# A minibinder on the sheet edge of a YdbC family protein

The surface covered on this target, a YdbC family protein from Alkalihalobacillus, comprised an exposed β-strand edge, a neighbouring helical face and a largely hydrophobic pocket between strands and helices. The starting 90-residue binder laid a strand along the edge, a helix against the face and its C-terminal tyrosine in the pocket.

Target: MLLKKIICTVRSGQEETFSIGQEQWKAIENCPGFIAQIGGWVKGRENVAMIAAAWDDLPSYKEFMENAHDPIYERTGQEGTIEKIEVRLDDSDGQGETILNEWLKSQNVSLEQEWSIGT

Starting binder: GVEIRQVKAKELLGFLKDNLLIVNLKVGRDEDGNLIIFRVYYVPETNEAKAIIVDENGKEVDFTLSEEELEEYIEKAREMIEVFPGKSLY

This is the structural model for those sequences.
């Protein structure tokens, strides 16, 4: 299983635009090998967003990144709202949705229900 | 050891820096059952790629990989990231 973890500092005053854009990622729900994606805002750091996603394997994730990702990202308008980004790619042998929730809970994230996909 | 690991990590620098990318690969478990992780990442402050071996808390541990194993983990990390030069990984 592949985990993708994103940590974003969102530009002051762009949080609403970022949040609306994040809802557009629902388009990935039927991508082959997609498991789940969840995220939200870090409590006490209101311009910091964290998103975690799980994919069956590396080939499924690569297919998505090669064929579906860029048109969706462009449509969200999120690129202009992001001041700083860090991306983590982990291999994992756990259960995808459970691991995502555990990580975000450990990061003190308040989950945004509208950002949830595959749950 | 460590010098060879850092030389091989440098090959990934261009891929890692575009997204402040961190790759974590499970190596195995130690004698006490603790998870051992091969980590490759970009250091913005020095503009370097680094490879370290850490526990599940991110603390560096003394764990030896053979040259063959090191090449395998570096290649696995490269396979995860190489298709995306200059691309946002958001």

All structures and effects on binding here are a prediction model's plausible estimates, not measurements. Every mutation was made in the binder, and each design was compared with its parent, the best design up to that point.

## 1. V23E+F84L+S88K

Binder Val23 grazed target Leu89, Phe84 lay against the target's Tyr61, Lys62 and Met65, and Ser88 rested on target Tyr73. The design ranked far lower and could not be placed reliably on the target. New charges beside hydrophobic groups, or the lost aromatic ring, may have been responsible.

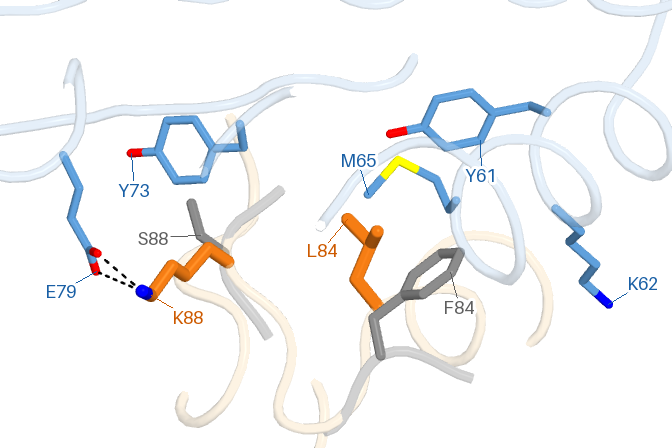
S88K and F84L near target Tyr61, Lys62, Met65, Tyr73 and Glu79, with old side chains gray, new ones orange and target residues blue. Dashes in these pictures mark polar contacts in a single prediction; the text follows the consensus of the predictions, so the two can differ.

## 2. D32N

Asp32, in a binder loop, had no lasting contact with the target. The ranking was essentially unchanged, and the parent stayed. Asn32 made no steady contact either. Binder Asn19 lost hold of target Val87, and binder Lys76 its salt bridge to target Asp91, at no apparent cost.

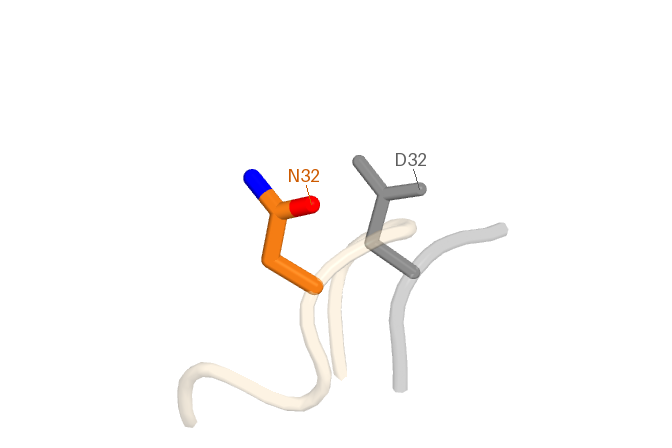
D32N, with no target residue close enough to draw.

## 3. E79D

Glu79, in the binder's helix, hydrogen-bonded through its backbone to target Lys62. Shortening it made the modelled interaction much weaker, leaving no dependable pose. A backbone contact does not explain this, though aspartate's lower helix propensity may have mattered.

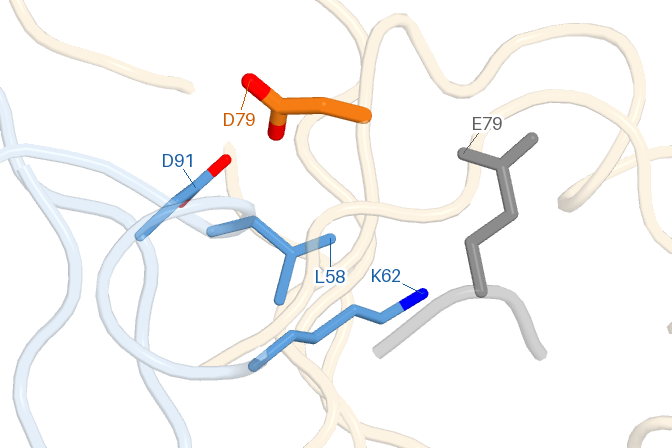
E79D laid onto the earlier design's pose, near target Leu58, Lys62 and Asp91.

## 4. V23W

Val23, on the binder's strand, only brushed target Leu89. With tryptophan there, the design ranked far below the parent. The ring packed against target Leu2 and Leu89, but binder Lys26 and Lys76 lost their bonds to target Asp91. Its bulk probably disturbed that end of the interface.

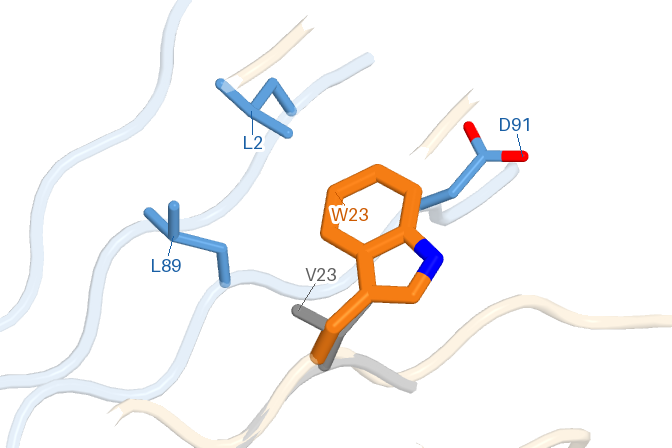
V23W beside target Leu2, Leu89 and Asp91.

## 5. N24Y

Binder Asn24 paired backbones with target Leu89 and Asp91, and hydrogen-bonded to target Asp90. The modelled interaction weakened. Tyr24 kept the pairing and still touched Asp90 but lost the hydrogen bond to it, suggesting that a short amide better suited this carboxylate. Binder Asn19 also left target Val87.

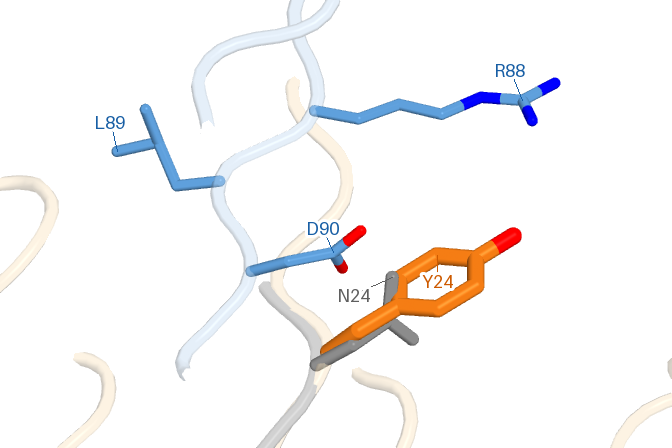
N24Y with target Arg88, Leu89 and Asp90.

## 6. L25Y

Leu25, further along the binder's strand, leaned on target Asp91. Tyrosine ranked far higher, and this design became the parent. Yet Tyr25 hardly reached Asp91, and binder Lys26 lost its salt bridge to target Asp93. At the strand's other end, binder Asp18 met target Lys84, while Asn19 switched from target Val87 to Ile85, hydrogen-bonding to its backbone. The gain may have come from this resettling, since the tyrosine's own contact did not account for it.

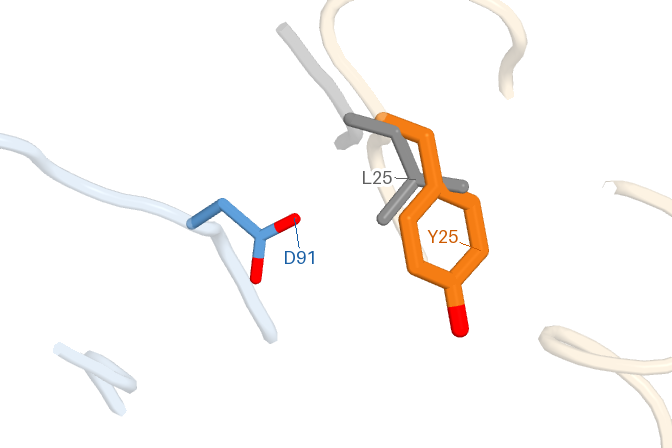
L25Y next to target Asp91.

## 7. P85E

Pro85, in the loop after the binder's helix, had no steady partner on the target. The modelled interaction grew stronger, and the mutation was carried forward. Glu85 had no such partner either. Removing proline's backbone constraint perhaps helped the tail settle.

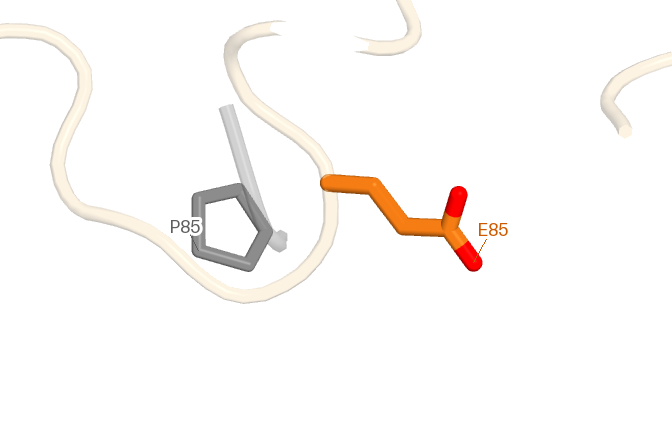
P85E, with no target residue within drawing range.

## 8. V83S+F84L+K87L

Binder Val83 touched target Lys62 and Met65, and Phe84 covered target Tyr61, Met65 and Leu89. Binder Lys87 bonded to the backbone of Met65 and formed a salt bridge with target Asp70. The combination ranked far lower. Ser83 retained only Lys62 and Leu84 only Tyr61, while Leu87 skimmed target Met65 and Glu66 without polar bonds. Every mutation loosened contact with Met65, a plausible cause, although none could be blamed individually.

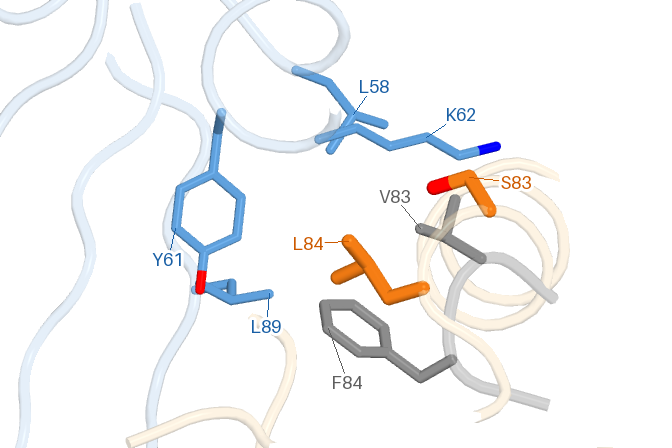
F84L and V83S near target Leu58, Tyr61, Lys62 and Leu89, with the old binder laid onto the new pose.

## 9. V83P

Val83 sat late in the binder's helix, against target Lys62 and Met65. Proline weakened the modelled interaction sharply. It kept Lys62 but lost Met65, and binder Asp18 and Asn19 gave up the contacts gained in design 6. Lacking a backbone NH, proline may also have distorted the helix.

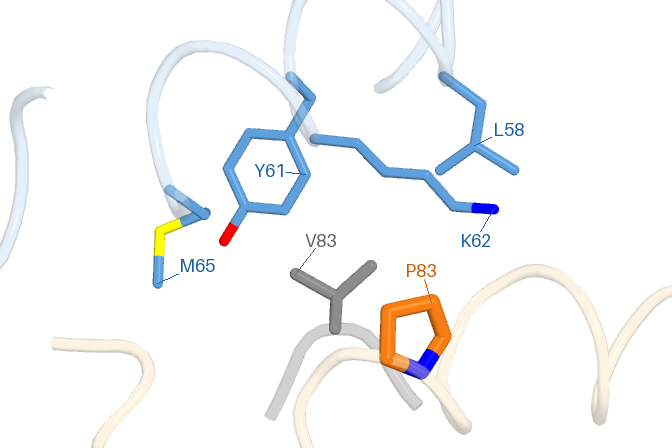
V83P facing target Leu58, Tyr61, Lys62 and Met65.

## 10. D32N

This mutation recurred in the newer parent, where binder Asp32 still had no regular target contact. The design ranked about level with the parent and was not retained. Asn32 also stayed clear of the interface, so the charge here seemed unimportant.

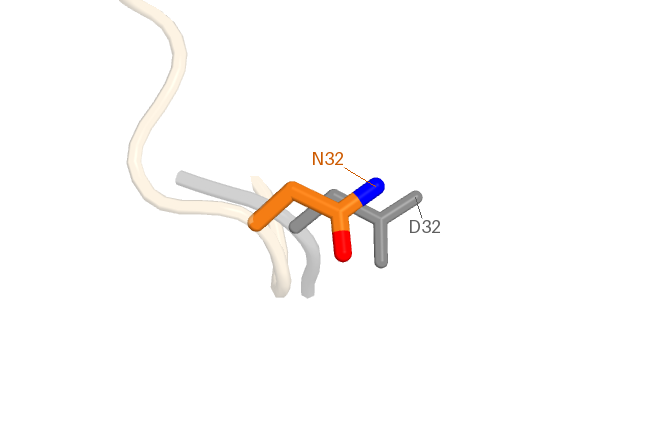
D32N in the newer parent, with no target residue near enough to show.

## 11. Y90Q

The binder's terminal Tyr90 filled the pocket lined by target Ile6, Cys8, Phe18, Trp25, Tyr73, Gln78, Ile82 and Ile85. It hydrogen-bonded to target Gln22 and, through its backbone, to target Lys4 and His69. The design fell far down the ranking. Gln90 made hydrogen bonds to Lys4, Gln22 and Gln78 but packed only against Tyr73. Polar bonds apparently could not replace a buried aromatic ring.

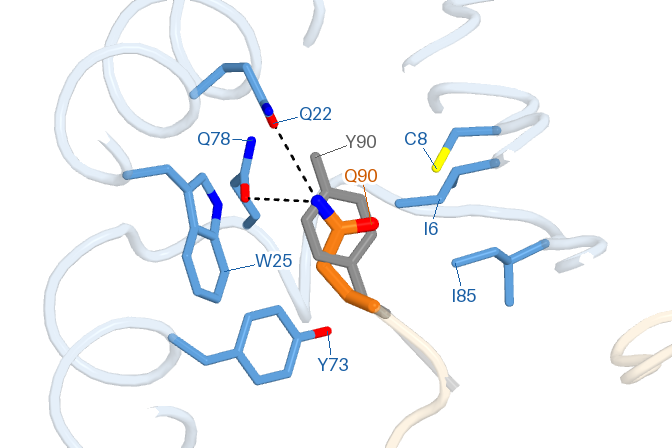
Y90Q among target Ile6, Cys8, Gln22, Trp25, Tyr73, Gln78 and Ile85.

## 12. I22M+M80V+K87H

Binder Ile22 lay across target Glu86 and Arg88, pairing backbones with target Val87 and Leu89. Binder Met80 reached target Leu2, Leu58 and Leu89, and Lys87 bonded to target Met65 and Asp70. The modelled interaction became much weaker. Met22 kept the pairing but lost Glu86, and Val80 lost Leu2. His87 still touched Met65 and hydrogen-bonded to Asp70, but lacked the salt bridge and the bond to Met65's backbone. Any of these losses could have contributed.

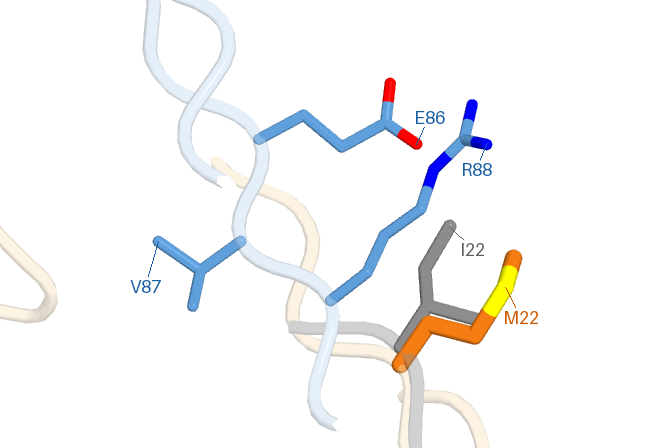
I22M over target Glu86, Val87 and Arg88.

## 13. I22F

Here binder Ile22, resting on target Glu86 and Arg88, was changed alone. Phenylalanine ranked far lower. It kept the same neighbours and backbone pairing, so the contacts did not explain the drop. Isoleucine's β-branched shape, which neither methionine nor phenylalanine shares, may have suited the strand better.

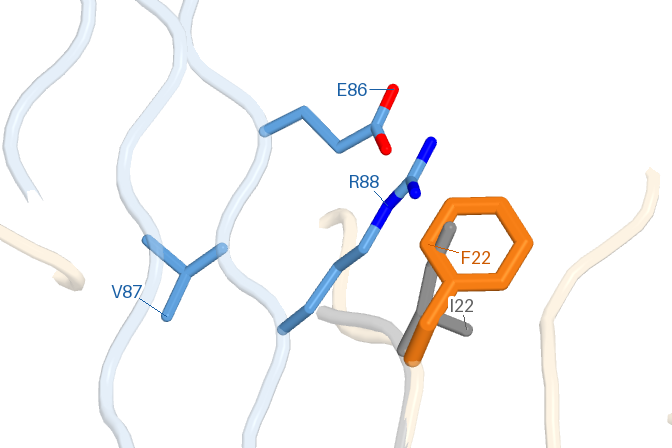
I22F alongside target Glu86, Val87 and Arg88.

## 14. D18W+V83Q+L89I

Binder Asp18 touched target Lys84, Val83 met target Lys62 and Met65, and binder Leu89 lay on target Ile85 and Val87. The design ranked lower. Trp18 added contact with target Glu83 and a backbone bond to Ile85, and Ile89 kept leucine's partners. Gln83 lost Met65, as serine and proline had, making it a suspect, though an unproven one.

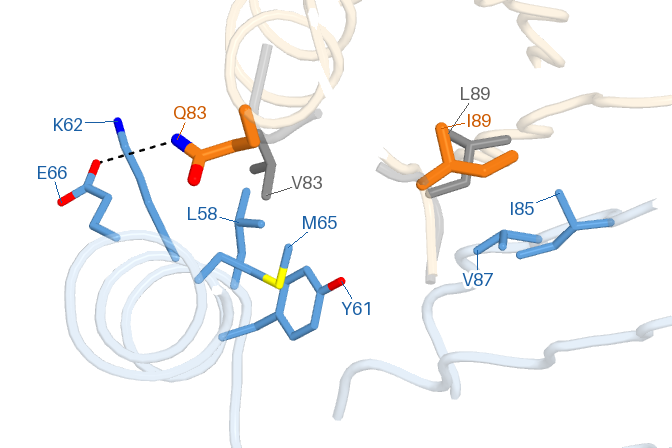
V83Q and L89I with target Leu58, Tyr61, Lys62, Met65, Glu66, Ile85 and Val87.

## 15. L21F

Leu21, on the binder's strand, nestled against target Val87 and Leu89. A much weaker modelled interaction followed the mutation. Phe21 touched the same residues, leaving the cause unclear; a rigid ring may have fitted this aliphatic patch less well.

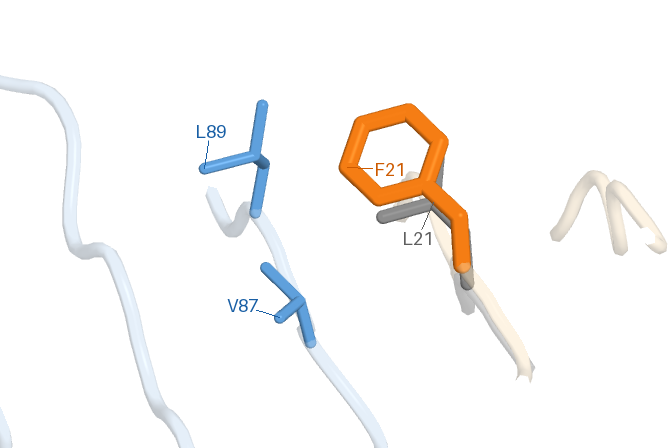
L21F against target Val87 and Leu89.

## 16. L13F+Y25L+F84M

Binder Leu13 had no persistent target contact, Tyr25 just reached target Asp91, and Phe84 covered target Tyr61, Met65 and Leu89. This design ranked higher and replaced the parent. Phe13 made no steady contact, and Met84 kept Tyr61 and Met65. The restored Leu25 leaned on Asp91 again, and binder Asn24 and Lys26 regained backbone bonds to it, while Asp18 and Asn19 kept their newer contacts. Having both ends of the strand secured may explain the gain, but no single mutation could be credited.

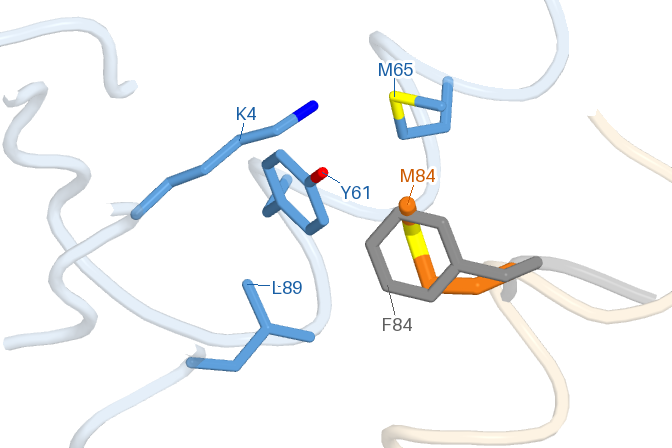
F84M near target Lys4, Tyr61, Met65 and Leu89.

## The resulting binder

Design 16 was the best overall, ranking far above the start with a confidently predicted interface. Because position 25 had returned to leucine, its net mutations were L13F+F84M+P85E.

Final binder: GVEIRQVKAKELFGFLKDNLLIVNLKVGRDEDGNLIIFRVYYVPETNEAKAIIVDENGKEVDFTLSEEELEEYIEKAREMIEVMEGKSLY

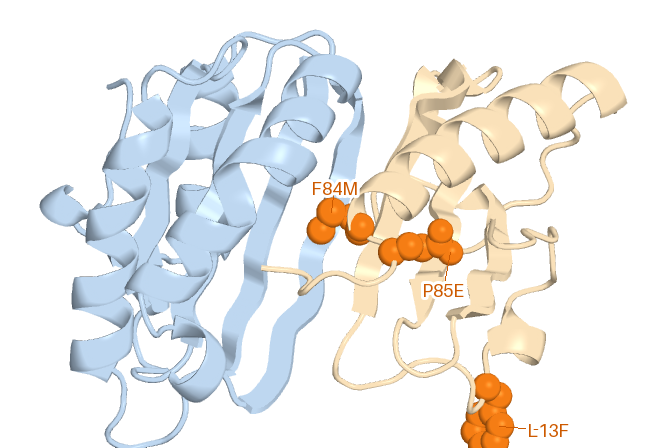
The final complex, with the target pale blue, the binder pale orange and side chains that differ from the start as orange spheres.

## What this target wants from a binder

The predictions favored a binder strand, residues 20 to 26, hydrogen-bonded along the target's edge from Ile85 to Asp91. It did best with aliphatic side chains at 21 and 22, a compact valine at 23 and asparagine at 24 to bond with target Asp90. Aromatics at any of these positions ranked lower, even when they added contacts. Position 25 accepted leucine or tyrosine.

On the helical face, the favored binder kept Glu79 and set hydrophobic residues against target Leu58, Tyr61 and Met65: Met80, Val83 and methionine or phenylalanine at 84. Binder Lys87 supplied a positive charge for target Asp70. Aspartate at 79, proline at 83 and combinations that loosened contact with Met65 were disfavored.

The pocket favored the binder's Tyr90, whose ring filled the hydrophobic space while it hydrogen-bonded to target Gln22 and Gln78; a purely polar substitute fared poorly. Away from direct contact, the predictions were indifferent between aspartate and asparagine at binder position 32, and preferred glutamate to proline at 85, in the loop leading to that tyrosine.